Substitutions in a minibinder against a copper amine oxidase-like domain

The target is a copper amine oxidase-like N-terminal domain-containing protein from Caldisericota, possibly just one domain of it.

Target sequence: MPVNFIPKTKIVLQVGNSVALVNDKTVKLDASPKIVKDRTLVPLRFIAEAFGADVQWNSVFKLVIIKLQDKEIILQIGTSYASVGDKKYILDTAPIIDKGYTMVPIRFIAEALNSSVEWDSTTKTVTIVYPK

Starting binder, 83 residues: ESIETKADKIRKLLLEIKEKEDGKKYVIKHSVFTDKDGNPVFEFRFRGKNGTIYAMFIEAKNEEELKELIKTLEEAVKEINEQ

Predicted complex (target, then binder):
């Protein structure tokens, strides 16, 4: 029953570090977080799949489609536009592709994936907890 | 980007849908929102039989261009539904 009991998942990422923590267990990243234009960008697919989402790519239209619980998220590479269910979202910074992986601002993660996100500028660490 | 280029993108998406999907009638949903600079953004989508999503976001220069893009989508949908 997804409405009543979704166990929390905690992800810890660090800028420039290819090792992440998912519920305190180490996992290797193919694309590590990075800072671009004063925004912290994180790998979208890794985070979404760690939260149990289905992630699909449409190469013709450059779409990333995420299905998480009852939400459908659509992001088009080359624009700053996304939809989260029936709501429209405009990203602070357009997504980038790093090593074949879509990188998005951490604010988008909080909004689109119903997550809490904390940034520690001293350690350059992102902590993400789903559900919020 | 010219309206002709934007219209061509719409037509190409619908042709892709017709080529890849075996529908008797295609129902394409669309919506409009405003970006942070006040420009209309035209978005439409179609869900295929295996969960495939076809979608596009197009920024319009003004309301007149937006209306033309919506009309283009509606005409293109009518055409693929007529074969």
């Amino acid at each position: 029953m997804p409405v009543n009991f979704i166990p929390k998942t905690k992800i810890v990422l660090q800028v420039g570090n290819s090792v992440a923590l998912v519920n305190d267990k180490t996992v290797k990243l193919d694309a590590s977080p990075k800072i671009v234009k004063d925004r912290t960008l994180v790998p979208l697919r890794f985070i979404a799949e760690a939260f149990g989402a289905d992630v699909q790519w449409n190469s013709v239209f450059k779409l990333v489609i995420i299905k998480l619980q009852d939400k459908e998220i659509i992001l088009q590479i080359g624009t700053s536009y996304a939809s989260v269910g029936d709501k429209k979202y405009i990203l602070d910074t357009a997504p980038i592709i790093d090593k074949g992986y879509t990188m998005v601002p951490i604010r988008f993660i909080a909004e689109a994936l119903n997550s809490s996100v904390e940034w520690d500028s001293t350690t350059k660490t992102v902590t993400i907890v789903y559900p919020k | 980007e010219s309206i002709e280029t934007k219209a061509d993108k719409i037509r190409k998406l619908l042709l892709e849908i017709k080529e890849k999907e075996d529908g008797k009638k295609y129902v394409i949903k669309h919506s409009v929102f405003t970006d942070k600079d006040g420009n209309p953004v035209f978005e439409f989508r179609f869900r295929g039989k295996n969960g495939t999503i076809y979608a596009m976001f197009i920024e319009a220069k003004n309301e007149e261009e937006l209306k033309e893009l919506i009309k283009t989508l509606e005409e293109a949908v009518k055409e693929i539904n007529e074969q």

The target site is mostly strand, with hydrophobic L63, I65, I74, Y81, A82 and I90 among polar N58, K67, E72, Q76, S83 and K88. Loops contribute V60, F61 and T79. All structures and binding outcomes here are computational estimates, and none has been measured.

Each candidate is compared with the parent, the best design so far. Substitutions always refer to the binder.

Candidate 1 is L13F+K20L, in the first helix. L13 packs on target F61, while K20 has no steady contact. The pair outperforms the starting design in silico and becomes the parent. F13 stays on F61, binder Y54 joins it, and L20 grazes target V60, although binder E59 loses its hydrogen bond to target Y81. More hydrophobic cover for the loop probably helps, but neither substitution is tested alone.

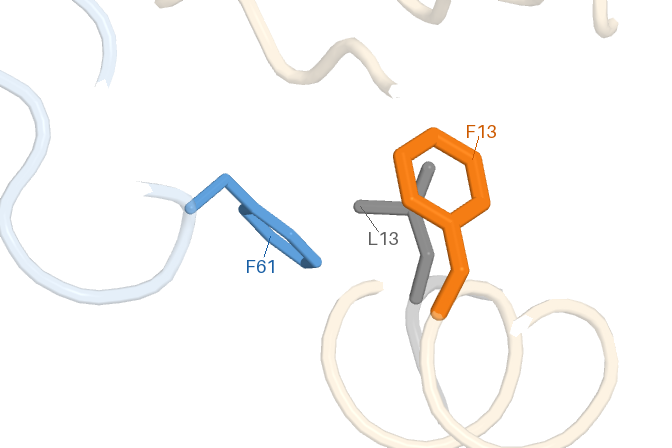
L13F beside target F61, with the old side chain gray, the new one orange and target residues blue. Each close-up shows one of several predicted models, with close polar atoms joined by dashes; some don't hold up in repeat predictions, and the text doesn't count them.

Candidate 2 makes T52N, at a third-strand position with no stable target contact. It ranks higher and is kept. N52 makes no contact either, but neighboring G51 gains a backbone hydrogen bond to target K67, and binder R47 no longer sits near that like charge. A local backbone adjustment may be responsible.

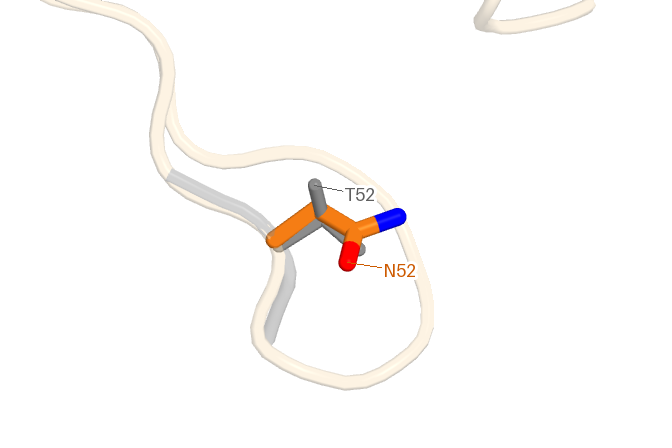
T52N, with no target residue near enough to draw.

Candidate 3 is K36F+R45W. Loop residue K36 rests on target I90, and second-strand R45 hydrogen-bonds to target S83 near the positive K88. Predicted affinity decreases sharply, and the parent stays. No reliable bound arrangement emerges. A rigid indole may fit poorly where a flexible side chain reaches S83, though K36F could also contribute.

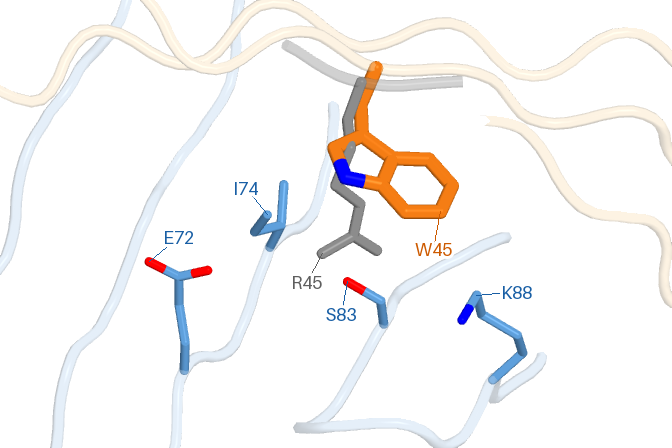
R45W with target E72, I74, S83 and K88.

Candidate 4 tries F13I, replacing the ring that lies against target F61. It comes out far behind in the prediction. I13 still touches F61, but binder M56 no longer does. A shorter, beta-branched side chain apparently cannot support this cluster as phenylalanine does.

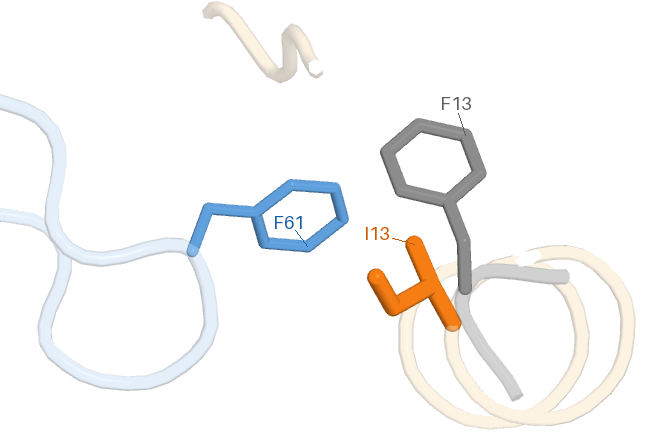
F13I beside target F61.

Candidate 5 combines R45Q+R47L+Y54W. R45 bonds to target S83, second-strand R47 forms a salt bridge with target E72, and third-strand Y54 packs on target F61. The modelled interface deteriorates badly. Q45 lies on target I74 and W54 reaches N58 as well as F61, but both polar links disappear, as does binder E16's contact with target V60. The added packing seemingly cannot cover those losses.

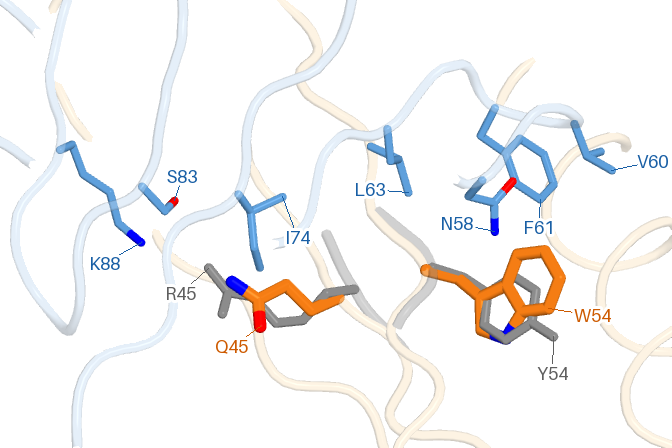
Y54W and R45Q with target N58, V60, F61, L63, I74, S83 and K88.

Candidate 6, K36L+R45E+R47M, replaces the binder residues that meet target I90, S83 and E72, respectively. It ranks far lower. The model cannot place it convincingly on the target. Three positive charges are removed and a negative one added, which plausibly suits the surface near E72 poorly.

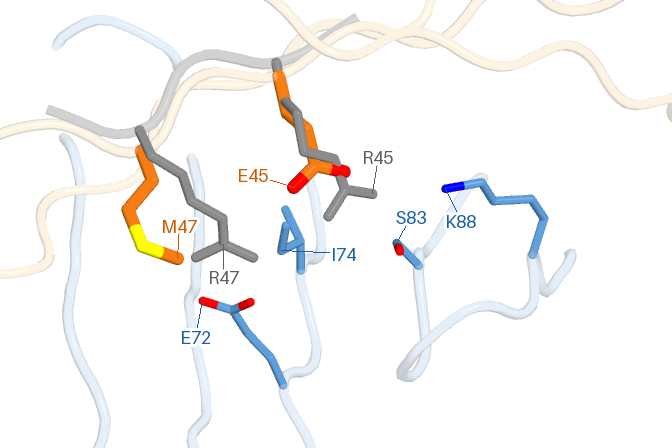
R45E and R47M with target E72, I74, S83 and K88.

Candidate 7 is D35E+R47E. First-strand D35 packs on and hydrogen-bonds to target Y81, and R47 pairs with target E72. It underperforms heavily in silico. E35 leaves Y81 for I90, which binder K36 stops touching, and E47 finds no partner. The extra methylene may misplace the carboxylate at 35, while E72 would be expected to repel an acid at 47.

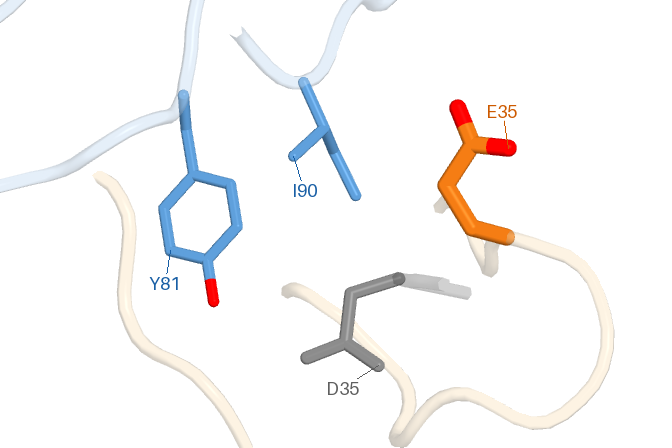
D35E with target Y81 and I90.

Candidate 8, D35E+R47I, alters the same partners of target Y81 and E72. Predicted affinity decreases steeply. There is no trustworthy complex to inspect. Charge repulsion at 47 cannot be the explanation here, which leaves the missing arginine, D35E or both as likely causes.

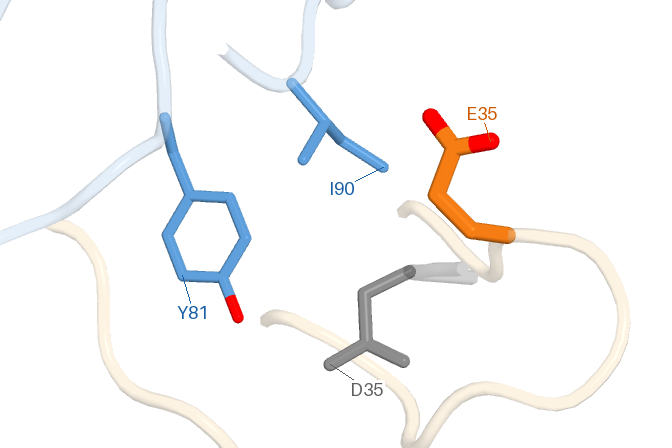
D35E with target Y81 and I90, the variant laid onto the parent's pose.

Candidate 9 is R45K+F57W. R45 bonds to target S83, while third-strand F57 packs on target Q76, Y81 and A82 and makes a backbone hydrogen bond to Q76. The modelled interface improves, making this the new parent. K45 keeps the S83 bond and adds packing on target I74. W57 spreads over I74, Q76, T79, Y81 and A82, and binder E43 now meets target K88. The backbone bonds to Q76 and K67 are gone. Broader packing with the S83 link intact probably explains the gain, which belongs to the pair.

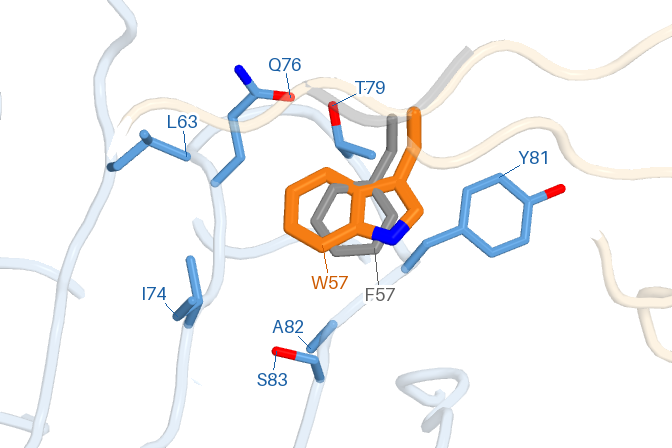
F57W with target L63, I74, Q76, T79, Y81, A82 and S83.

Candidate 10 makes S31A+T34I in the first strand. S31 hydrogen-bonds to target K88, and T34 only brushes target I90. It comes out behind in the prediction. A31 merely grazes K88, and I34 gets no better hold on I90. Losing the serine hydroxyl is the likeliest cost.

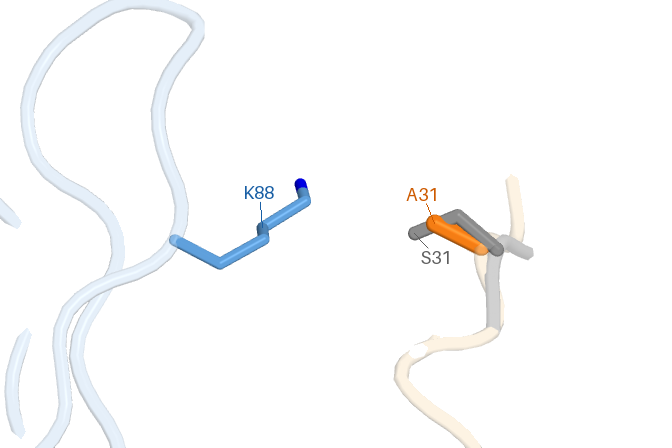
S31A beside target K88.

Candidate 11 is N39F+L66V, in the second strand and second helix, where neither residue steadily touches the target. It ranks about level, so the parent is retained. The new side chains also stay clear of the target, consistent with the unchanged prediction.

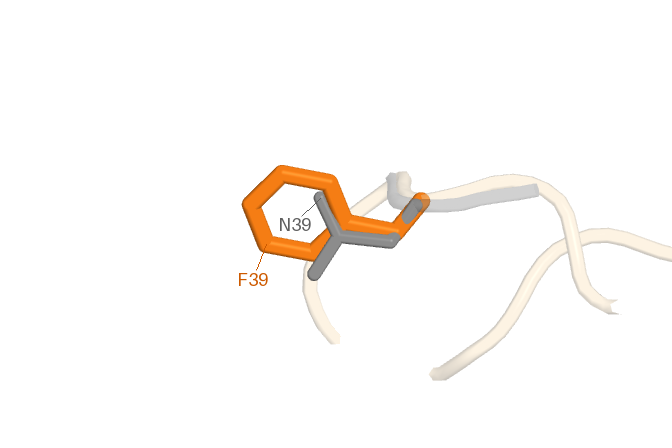
N39F, with no target residue within drawing range.

Candidate 12 combines I17S+D22G+T34I. First-helix I17 and loop residue D22 lack steady contacts, and T34 skims target I90. It underperforms in silico. S17 reaches target F61, but G22 and I34 touch nothing consistently. Binder K45 loses target I74, A55 loses L63, I53 loses its backbone bond to N58, and R47 approaches the positive K67. Such scattered changes suggest a shifted fit.

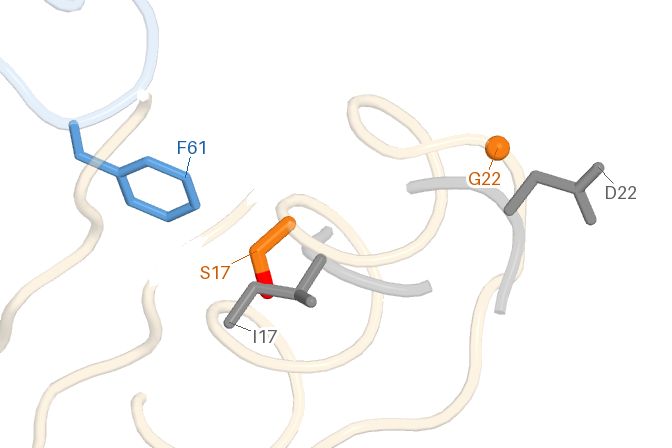
I17S and D22G with target F61.

Candidate 13 tries L73V, at a second-helix residue with no lasting target contact. It ranks much lower. V73 makes none either, and binder K45 slips off target I74. The contacts hardly explain so large a drop; leucine may be needed to support the binder's own fold.

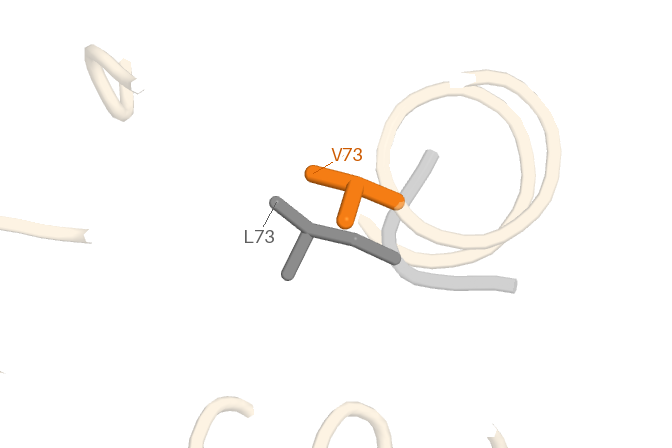
L73V, with no target residue close enough to show.

Candidate 14 is R47E+Y54R+E59G. R47 pairs with target E72, Y54 packs on F61, and third-strand E59 lightly touches Y81. The prediction puts it far behind. No dependable binding geometry is found. Reversing the charge facing E72 and putting a charge beside hydrophobic F61 are both plausible causes.

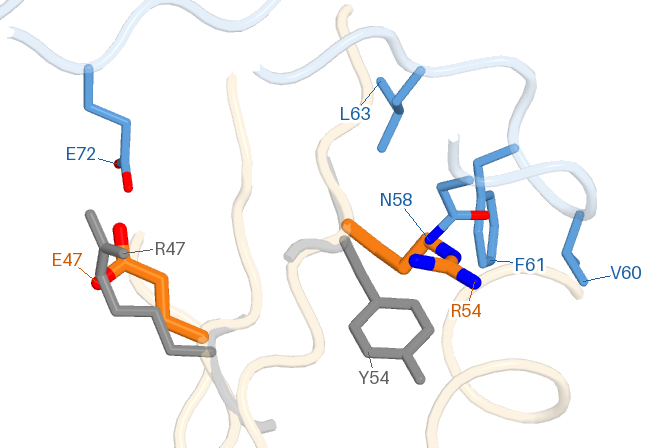
Y54R and R47E with target N58, V60, F61, L63 and E72, the variant laid onto the parent's pose.

Candidate 15, D35Y+V41Y, changes two contacts with target Y81: hydrogen-bonding D35 and second-strand V41, which packs against it. The modelled interface deteriorates severely. Y41 stays on Y81, but Y35 moves to I90. Binder F33 loses Y81, and S31 and E43 lose target K88, although I17 gains F61. Two added rings probably crowd this patch.

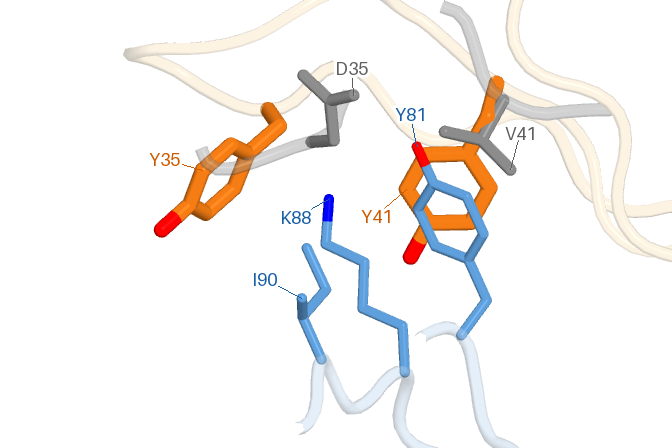
D35Y and V41Y with target Y81, K88 and I90.

Candidate 16 is V41Y+K45Y. V41 sits against target Y81, and K45 lies over I74 while bonding to S83. Predicted affinity decreases greatly. The binder's placement becomes uncertain. As with R45W, an aromatic at 45 may fit badly, but V41Y could equally be at fault.

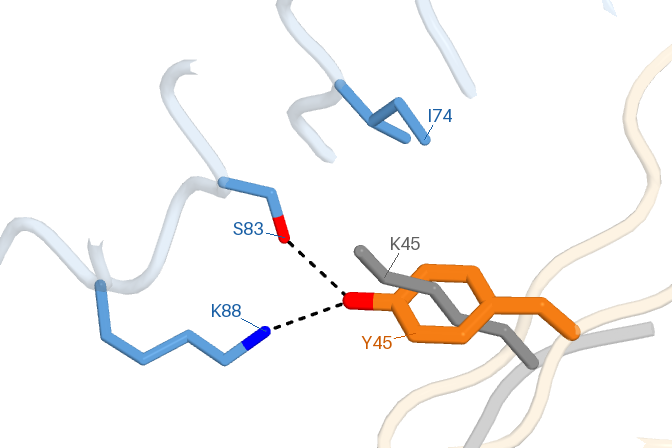
K45Y with target I74, S83 and K88.

Candidate 17 makes V41N+A55V. V41 packs on target Y81, and third-strand A55 on target L63. It ranks far below the parent. N41 hardly reaches Y81, V55 touches both L63 and I74, and binder E16 loses target V60 and F61. The polar amide may cover Y81 poorly, or the larger valine may wedge the surfaces apart.

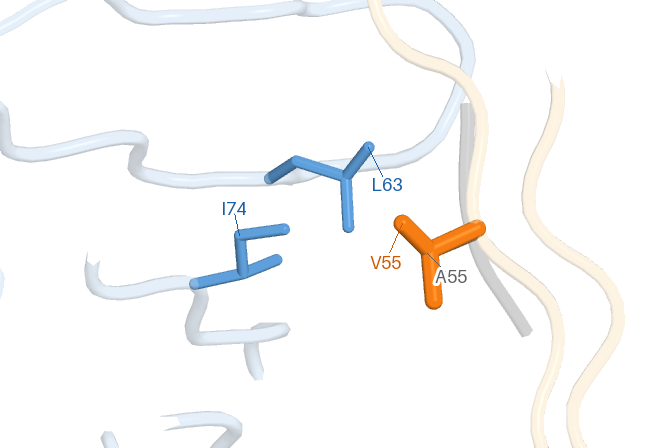
A55V with target L63 and I74.

Candidate 18 is V41A+M56S. V41 contacts target Y81, and third-strand M56 contacts target F61. It underperforms by a wide margin in silico. Neither smaller residue holds its contact. Binder W57 gains target L63, but E16 loses V60 and K45 loses its S83 bond. Stripping hydrophobic cover from both aromatics likely loosens the interface.

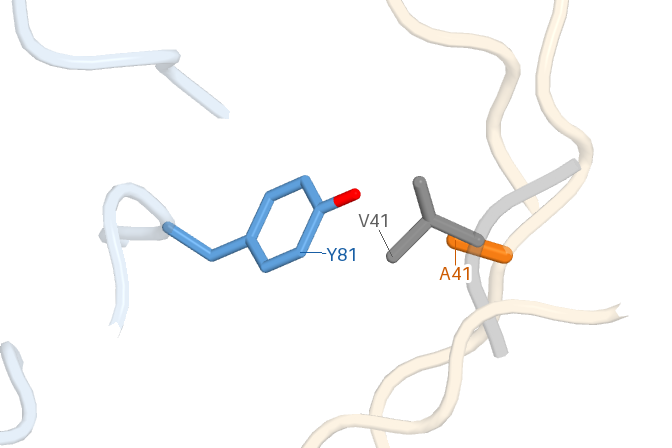
V41A beside target Y81.

Candidate 19 combines K36N+E59R+E68A. K36 grazes target I90, E59 grazes target Y81, and second-helix E68 has no steady contact. It comes out ahead in the prediction and becomes the parent. N36 and R59 remain marginal contacts and A68 makes none, so contacts do not explain the gain. A more positive net charge is one possibility.

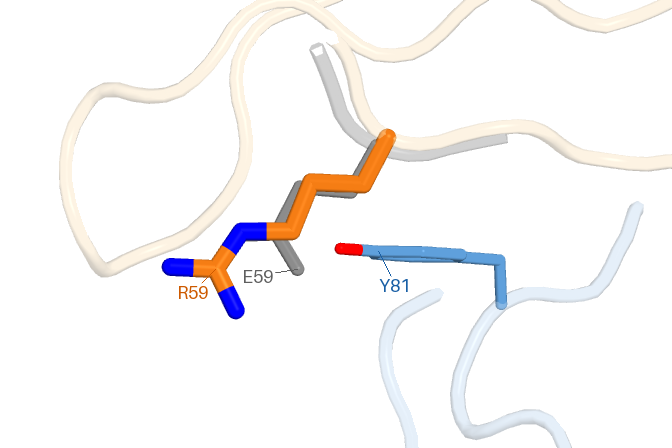
E59R beside target Y81.

The best design overall is candidate 19, carrying L13F+K20L+K36N+R45K+T52N+F57W+E59R+E68A. It ranks far higher than the starting design, and its interface is predicted with confidence.

Final sequence: ESIETKADKIRKFLLEIKELEDGKKYVIKHSVFTDNDGNPVFEFKFRGKNGNIYAMWIRAKNEEELKALIKTLEEAVKEINEQ

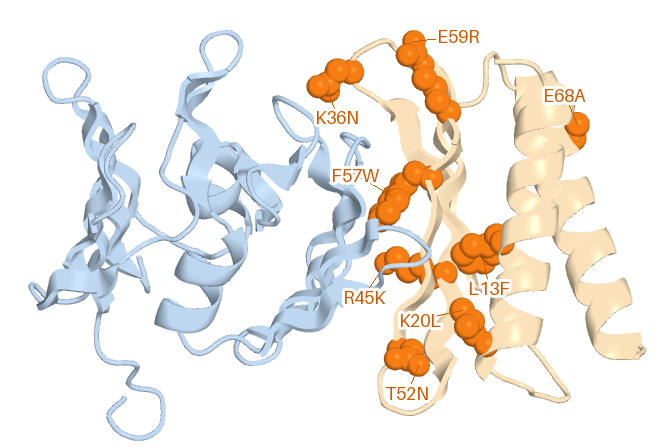
The final complex, with the target pale blue, the binder pale orange and side chains that differ from the start as orange spheres.

The predictions favor hydrophobic cover for the target's V60 and F61 loop, supplied by binder F13, L20, Y54, M56 and the side chain of E16. Phenylalanine clearly beats isoleucine at 13. Along the target's strands, they favor binder I53 against I65 and I74, a small A55 against L63, and a broad aromatic at 57. Target Y81 is best served by binder F33, a compact hydrophobic V41 and a short, hydrogen-bonding D35.

For polar contacts, they favor binder R47 opposite target E72, a flexible basic residue at 45 reaching S83, and binder S31 and E43 beside target K88. Every candidate that replaces R47, D35 or V41, or puts a non-basic residue at 45, ranks far lower, though always with other substitutions present. The predictions argue against those changes, against added bulk at 35 and 41, and against shortening binder L73, even though it makes no steady contact with the target.